# Nanobody designs against an AlpA family protein

The surface covered by the binder was a patch of helices and adjoining loops, with leucines and tryptophans lying among charged and polar residues. It belongs to the target, an AlpA family phage regulatory protein from an unclassified Colwellia, and the sequence used may be one domain of that protein.

Target sequence: MLFTSNKSKEHNCNVVSERQPVDRIIRIDEMIRLLNVSRVTLYRWSRNGTFIKPIIYNNRTIGWAQRDYEDWLNRV

Starting nanobody (VHH): QVQLQESGGGLVQAGGSLRLSCTASGRTSRIFRMGWFRQAPGKEREFVATVIRVVGETDYADSVKGRFTISRDNAKNTVYLQMNSLKPEDTAVYYCAASLPGQIFSPGGPDYWGQGTQVTVSS

Modelled complex:
Amino acid sequence: MLFTSNKSKEHNCNVVSERQPVDRIIRIDEMIRLLNVSRVTLYRWSRNGTFIKPIIYNNRTIGWAQRDYEDWLNRV
Amino acid sequence: QVQLQESGGGLVQAGGSLRLSCTASGRTSRIFRMGWFRQAPGKEREFVATVIRVVGETDYADSVKGRFTISRDNAKNTVYLQMNSLKPEDTAVYYCAASLPGQIFSPGGPDYWGQGTQVTVSS
């Protein structure tokens, strides 16, 4: 389970850098929109090993780590 | 900064076959989908077929299902459209298109387009 708080506020701009120290979770609905595929398609890809491993909590898929998604996009 | 180059168009008799190719060059690493649209004279550009680069999943317009097959060669950044059982109504300029993640693969969606290749099917 990943903990993210993107929120932190960004108060000022001289604080460079601390942008994205968190590895956010891309939830199922967002992934469907990002990839423009159906929920059934994502389920099929997860089961047959052609997609990245999901984050699972209480036997339910809650999403995927953004870092894993970006690595997957860069495969040939 | 992606360039798409189509090839393989031409004249063919009804019932015949053609194979189109489209090669992507430039910054190709973020391309998510590649595929084909077509535009007949006087008509709007319409979707034909698409393939998802990383996983190979395909989709087709109903008008071409069973007759056209899209495939890919990721090592060459190339997609192919095998068009069988061609009909006069398949006559059009065929455009290769590519999209990044988050983009809809529709006539207004892809960021990158080829210049088009003419396919003419005589009766």

However believable they seem, the structures and binding effects described here were all computed, not measured. Residues are numbered sequentially along each chain, without an antibody scheme. Each design was made from the baseline, the best design so far, and its changes were kept only if it outranked that baseline. The starting nanobody had no reliable placement on the target.

## 1. Positions 30, 33 and 55

Changing arginine 30 to glutamine and arginine 33 to histidine in CDR1, with valine 55 to threonine in CDR2, gave a design that ranked worse. Neither it nor the starting nanobody could be placed with confidence, so contacts could not explain the drop.

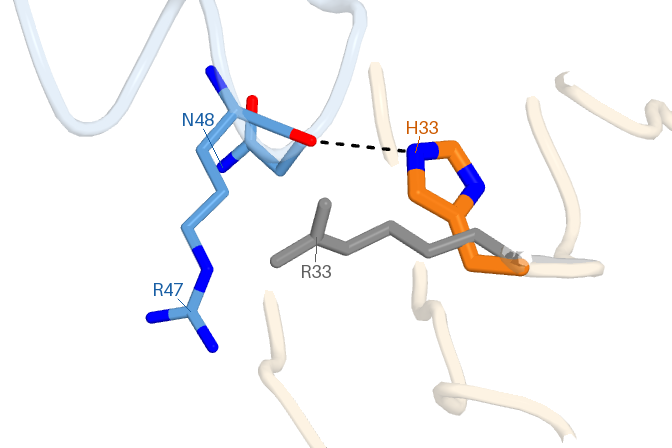
Arginine 33 to histidine near target Arg47 and Asn48, with the old binder laid onto the new pose (old side chain gray, new one orange, target residues blue). Only one of the repeated predictions is pictured each time, with dashes for its possible hydrogen bonds; some don't hold up in repeat predictions, and the text doesn't count them.

## 2. Positions 52 and 104

Computed binding went up with isoleucine 52 to phenylalanine in CDR2 and isoleucine 104 to proline in CDR3, and this design became the baseline. A defined complex emerged, in which binder Phe52 lay against target Val37 and Trp45, while binder Pro104 only grazed target Asn36. The aromatic ring may have suited that nonpolar patch, and proline may have stiffened CDR3, but neither change could be credited alone.

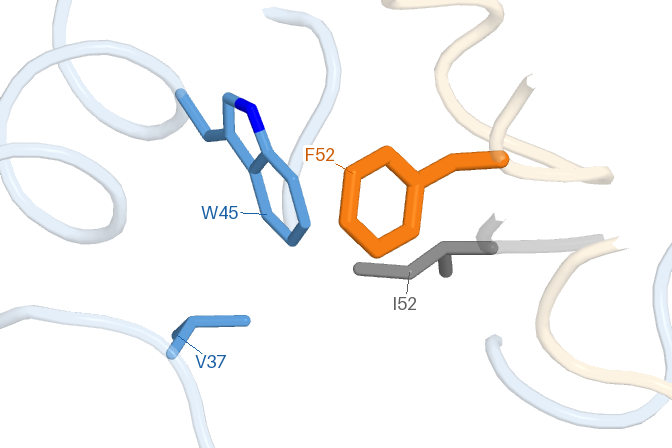
Isoleucine 52 to phenylalanine beside target Val37 and Trp45.

## 3. Positions 32 and 102

Phenylalanine 32 to tyrosine in CDR1 and glycine 102 to threonine in CDR3 were together predicted to be very harmful. In the baseline, Phe32 sat among target Leu35, Val37, Trp45 and Trp72, and binder Gly102 made a backbone-to-backbone hydrogen bond with target Leu34. The new design had no dependable pose. A hydroxyl may have been costly to bury, or threonine may have distorted the bonded backbone.

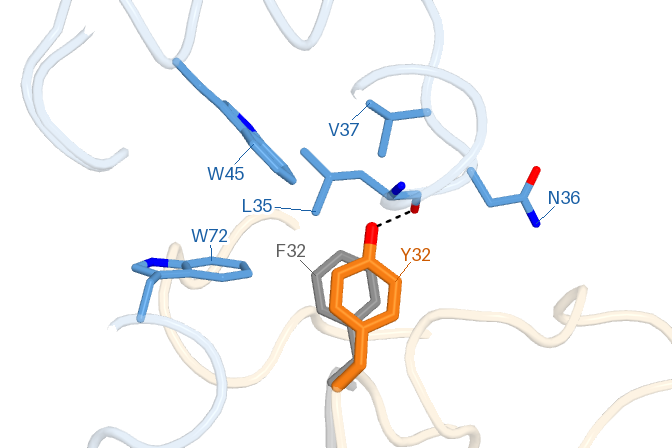
Phenylalanine 32 to tyrosine among target Leu35, Asn36, Val37, Trp45 and Trp72.

## 4. Positions 32, 55 and 102

The design combining phenylalanine 32 to tyrosine, valine 55 to isoleucine and glycine 102 to glutamine ranked far worse. Binder Val55 had rested on target Trp45, Thr50 and Trp72, and no new contacts could be trusted. As in design 3, Tyr32 arrived and Gly102 was lost, so the result said little about isoleucine itself.

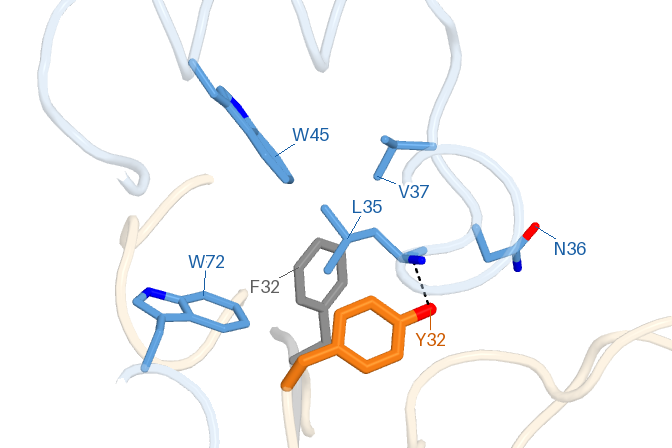
Target Leu35, Asn36, Val37, Trp45 and Trp72 around the change of phenylalanine 32 to tyrosine.

## 5. Positions 52 and 57

With phenylalanine 52 to arginine and glutamate 57 to arginine, both in CDR2, computed binding went down sharply. Binder Glu57 had formed a salt bridge with target Arg44, and had both hydrogen-bonded to and leaned on target Trp45. The complex became uncertain, plausibly because one new arginine faced a like charge and the other replaced a ring on a nonpolar patch.

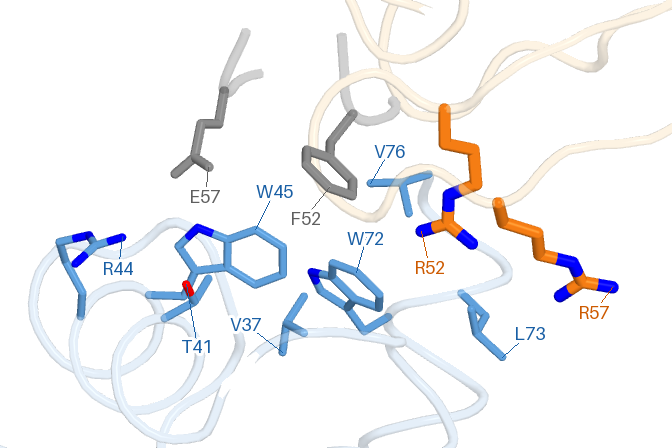
Phenylalanine 52 to arginine and glutamate 57 to arginine, with target residues including Val37, Arg44 and Trp45.

## 6. Positions 52 and 55

Returning phenylalanine 52 to isoleucine while changing valine 55 to phenylalanine was far inferior by the score. Both old side chains had touched target Trp45, and the new pair yielded no convincing placement. A ring at 55 evidently did not stand in for one at 52, and it may have crowded its own site.

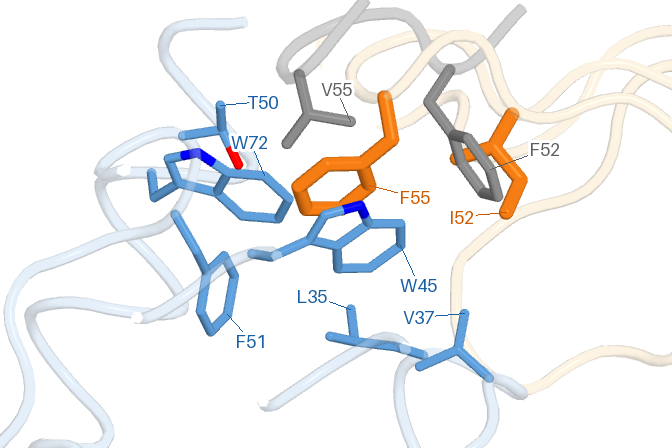
Valine 55 to phenylalanine and phenylalanine 52 to isoleucine near target Val37, Trp45, Thr50 and Trp72.

## 7. Positions 57, 101 and 103

Glutamate 57 to arginine, joined in CDR3 by proline 101 to valine and glutamine 103 to threonine, ranked much worse. Binder Pro101 had lain on target Leu73, whereas binder Gln103 had only brushed target Asn36. No clear pose remained. Reversing the charge opposite target Arg44 was again a suspect, as was removing the proline.

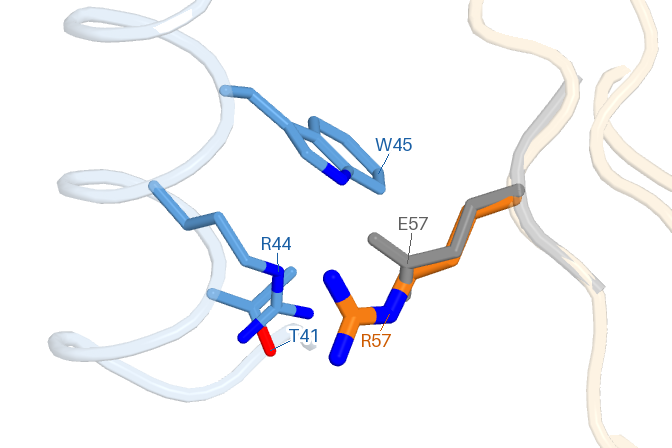
Glutamate 57 to arginine, overlaid on the baseline pose beside target Thr41, Arg44 and Trp45.

## 8. Positions 32 and 52

Phenylalanine 32 to isoleucine and phenylalanine 52 to serine sent computed binding steeply down. Between them, the two rings had covered target Leu35, Val37, Trp45 and Trp72. The nanobody no longer settled in a credible position, perhaps because too much nonpolar surface went at once.

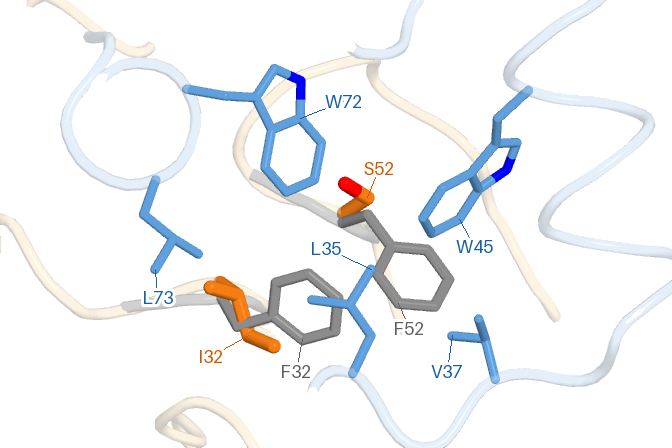
Phenylalanine 32 to isoleucine and phenylalanine 52 to serine, laid onto the baseline pose by target Leu35, Val37, Trp45 and Trp72.

## 9. Positions 53 and 102

Changing arginine 53 to aspartate in CDR2 and glycine 102 to tyrosine was predicted to be severely harmful. Binder Arg53 had hydrogen-bonded to the backbone of target Leu73 and Arg75, and the new complex was too uncertain to read. Aspartate cannot donate such bonds, and tyrosine needs far more room than glycine, so either could have been responsible.

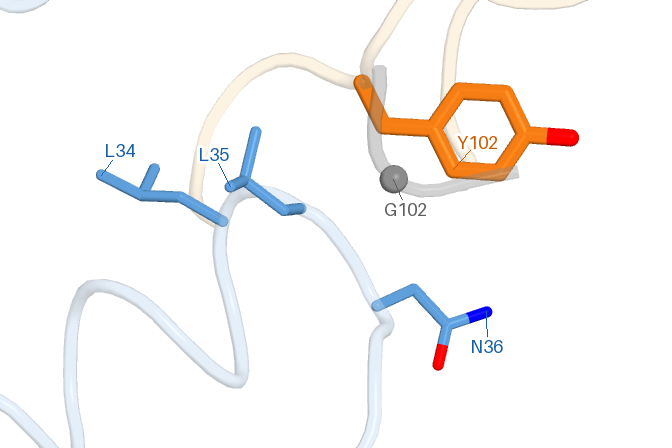
Glycine 102 to tyrosine, superimposed on the baseline pose with target Leu34, Leu35 and Asn36.

## 10. Positions 32, 55 and 103

The design with phenylalanine 32 to leucine, valine 55 to threonine and glutamine 103 to serine ranked far better and became the baseline. Binder Leu32 kept target Leu35 and Trp72 but gave up Val37 and Trp45. Binder Thr55 kept target Trp45 and Thr50 but left Trp72, and binder Ser103 still only skimmed target Asn36.

Elsewhere, binder Arg30 gained packing against target Leu73, and binder Pro101 against target Leu34. The changed residues thus touched less of the target while others touched more. Smaller side chains may have let the loops seat more closely, though no single change was isolated.

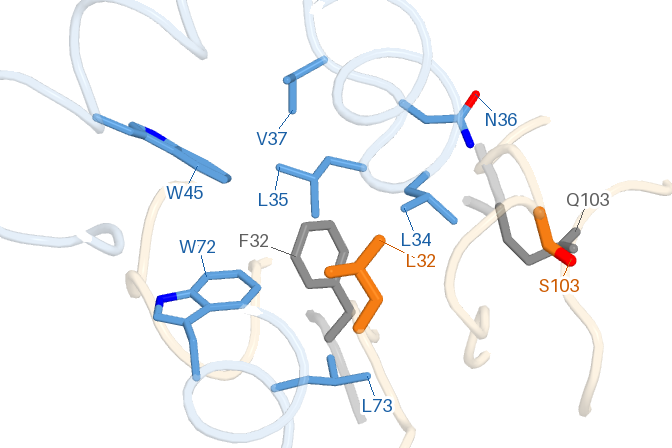
Phenylalanine 32 to leucine and glutamine 103 to serine, with target residues including Leu34, Leu35, Asn36 and Trp72.

## 11. Position 101

Proline 101 to valine, made alone, was far inferior by the score. The proline had nestled against target Leu34 and Leu73, and with valine the placement became unreliable. Since valine is also small and nonpolar, the ring's shape or its restraint on the CDR3 backbone probably mattered.

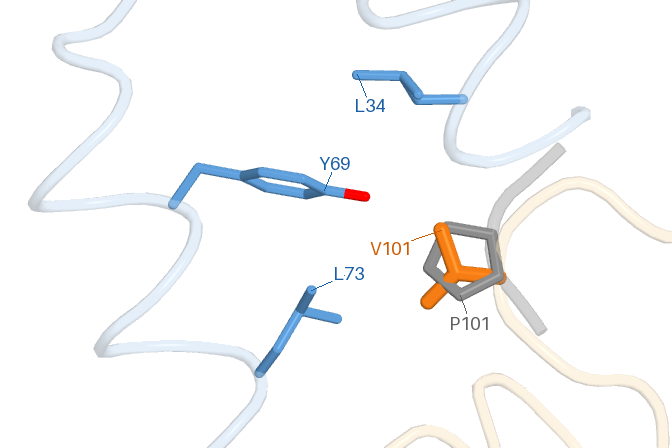
Proline 101 to valine beside target Leu34, Tyr69 and Leu73.

## 12. Position 101

Proline 101 to arginine also ranked far worse. No trustworthy contacts replaced those with the two target leucines. A long, charged side chain seemed ill suited to that spot, but the similar result with valine pointed to the loss of proline as the shared cause.

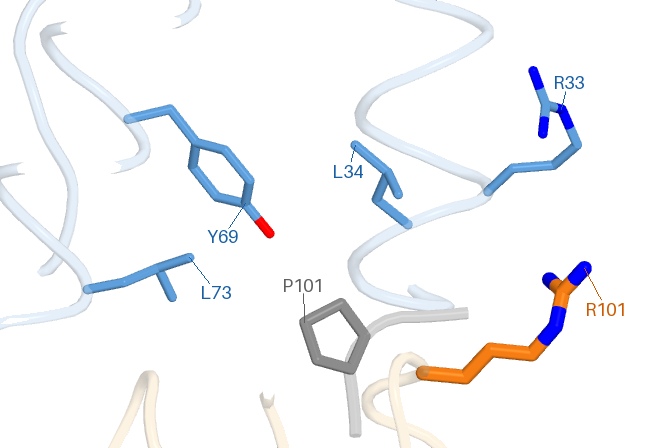
Proline 101 to arginine beside target Arg33, Leu34, Tyr69 and Leu73.

## 13. Positions 33, 52 and 55

After arginine 33 to glycine, phenylalanine 52 to methionine and threonine 55 to asparagine, computed binding went far down. Binder Arg33 had made only glancing contact with target Leu35 and Asn36, while the other two residues had pressed on target Trp45. The pose was now doubtful. Glycine may have loosened CDR1, or flexible methionine and polar asparagine may have covered the tryptophan less well.

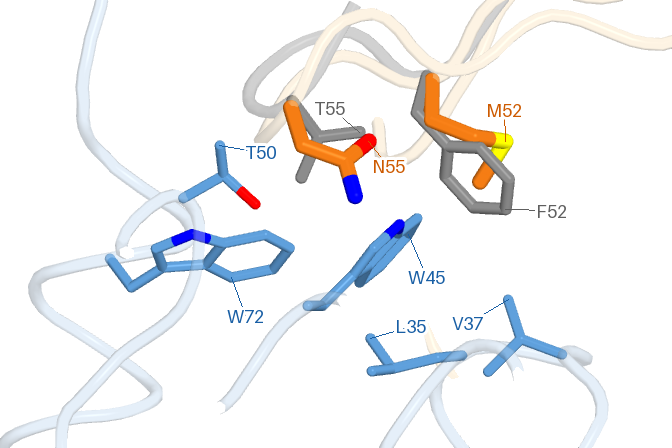
Threonine 55 to asparagine and phenylalanine 52 to methionine, overlaid on the baseline pose near target Val37, Trp45 and Thr50.

## 14. Positions 53, 57 and 103

Arginine 53 to lysine, glutamate 57 to serine and serine 103 to glutamine were jointly predicted to be very harmful, and left no well-defined complex. Lysine kept the charge but lacked arginine's forked group of donors for the backbone of target Leu73 and Arg75. Serine could not form the salt bridge to target Arg44. Both were plausible causes, although restoring glutamine near target Asn36 may also have contributed.

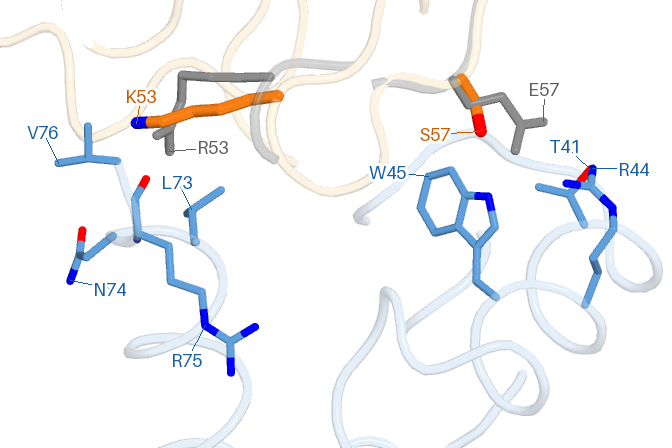
Arginine 53 to lysine and glutamate 57 to serine, laid onto the baseline pose by target Arg44, Trp45, Leu73 and Arg75.

## 15. Positions 30 and 57

Pairing arginine 30 to lysine with glutamate 57 to serine ranked much worse. Binder Arg30 had formed a salt bridge with target Glu70 and lain along target Leu73, but the new design could not be placed reliably. Lysine could in principle keep such a bridge, which made the loss of binder Glu57 the likelier cause, though an unproven one.

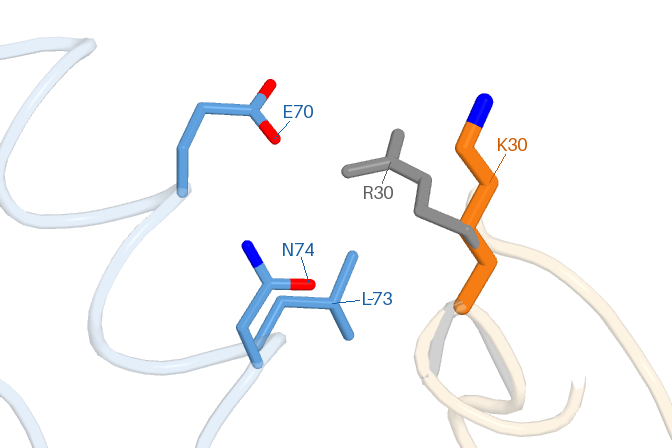
Arginine 30 to lysine, superimposed on the baseline pose with target Glu70, Leu73 and Asn74.

## 16. Position 52

Phenylalanine 52 to leucine was predicted to be harmless, ranking about level with the baseline, which kept phenylalanine. Leucine held on to target Trp45 but not Val37, and binder Thr55 lost its own contact with that tryptophan. Meanwhile, binder Arg33 gained hydrogen bonds to the backbone of target Leu35 and Asn36, and binder Val54 met target Leu73. These shifts may have cancelled out, and an aromatic ring at 52 appeared dispensable here.

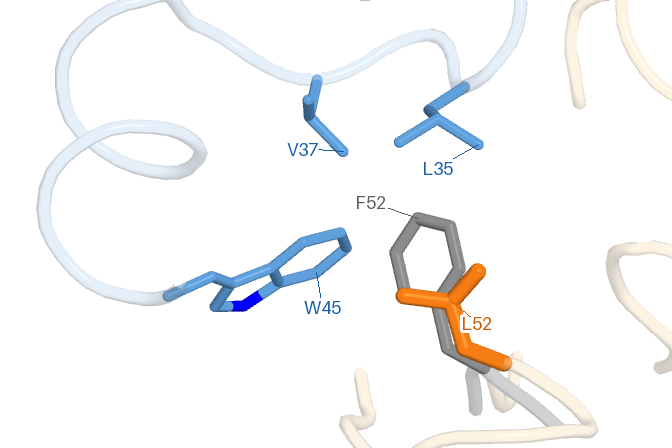
Phenylalanine 52 to leucine near target Leu35, Val37 and Trp45.

## 17. Position 55

Threonine 55 to isoleucine was superior by the score and entered the baseline. Threonine had touched target Trp45 and Thr50, whereas isoleucine lay against target Trp45, Phe51 and Trp72. A larger, wholly nonpolar side chain probably filled this aromatic cluster better. Isoleucine had also appeared in design 4, suggesting that the accompanying changes caused that decline.

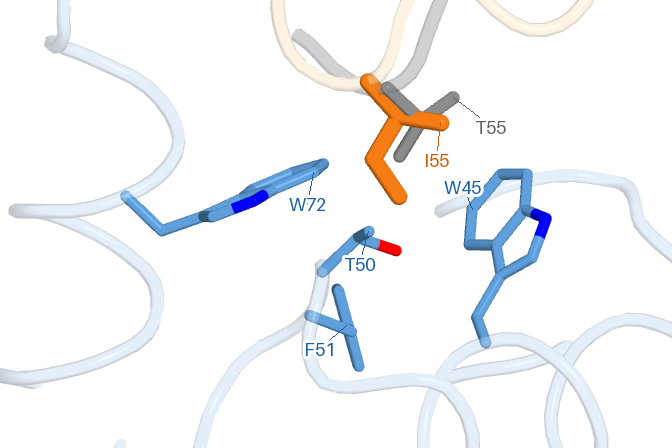
Threonine 55 to isoleucine among target Trp45, Thr50, Phe51 and Trp72.

## 18. Position 53

With arginine 53 to glutamine alone, computed binding went down heavily. The hydrogen bonds to the backbone of target Leu73 and Arg75 disappeared, and glutamine found no lasting contact. Binder Val54 also came away from target Arg75. Arginine's reach and arrangement of donors seemed to fasten this part of CDR2 to the end of a target helix, where backbone carbonyls are often exposed.

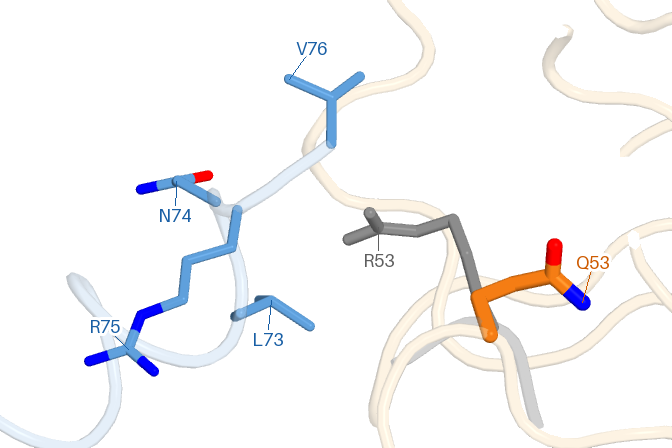
Arginine 53 to glutamine beside target Leu73, Asn74, Arg75 and Val76.

## 19. Positions 30, 52 and 53

Arginine 30 to serine, phenylalanine 52 to glutamate and arginine 53 to methionine together ranked far worse, with no credible pose. The changes removed the partner of target Glu70, introduced a charge where a ring had met target Val37 and Trp45, and took away the donors to the target backbone. Design 18 suggested that losing binder Arg53 could have been enough.

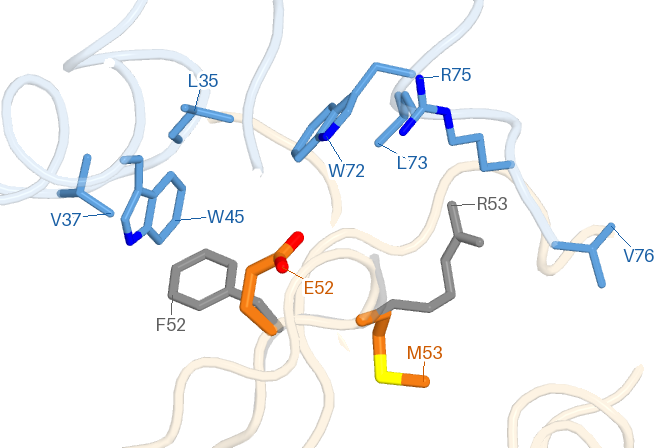
Phenylalanine 52 to glutamate and arginine 53 to methionine, overlaid on the baseline pose near target Val37, Trp45, Leu73 and Arg75.

## The best design and what the target favored

Design 17 was the best overall, ranking far better than the start with a confidently predicted interface. It carried Phe52 and Pro104 from design 2, Leu32 and Ser103 from design 10, and its own Ile55.

Final sequence: QVQLQESGGGLVQAGGSLRLSCTASGRTSRILRMGWFRQAPGKEREFVATVFRVIGETDYADSVKGRFTISRDNAKNTVYLQMNSLKPEDTAVYYCAASLPGSPFSPGGPDYWGQGTQVTVSS

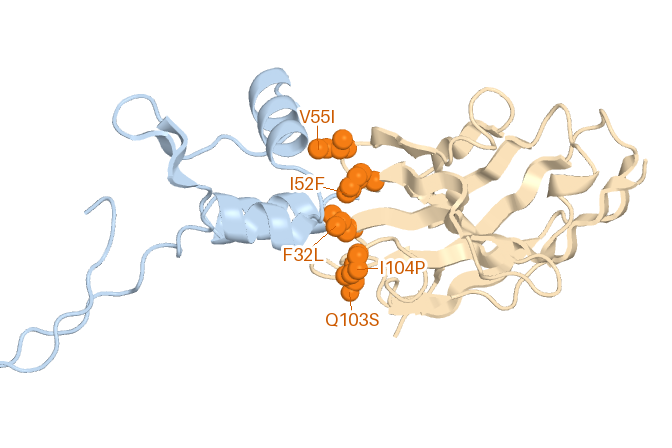
The whole final complex, with the target pale blue, the binder pale orange and side chains that differ from the start as orange spheres.

The predictions favored a nonpolar core on the binder: leucine at 32 against target Leu35 and Trp72, phenylalanine or leucine at 52 against target Trp45, and isoleucine at 55 among target Trp45, Phe51 and Trp72. In CDR3 they favored proline at 101 on target Leu34 and Leu73. Binder Val54 and framework Asn74 added packing but were never varied.

Among the polar contacts, the clearest preference was for binder Arg53, bonded to the target backbone. The best design also retained Glu57 opposite target Arg44, Arg30 opposite target Glu70, and Gly102 against the backbone of target Leu34, though these three were only ever changed in combination. The predictions argued most directly against replacing binder Arg53 or Pro101, and more tentatively against breaking the salt bridges, adding a side chain at 102, or placing hydroxyls or charges at 32 and 52.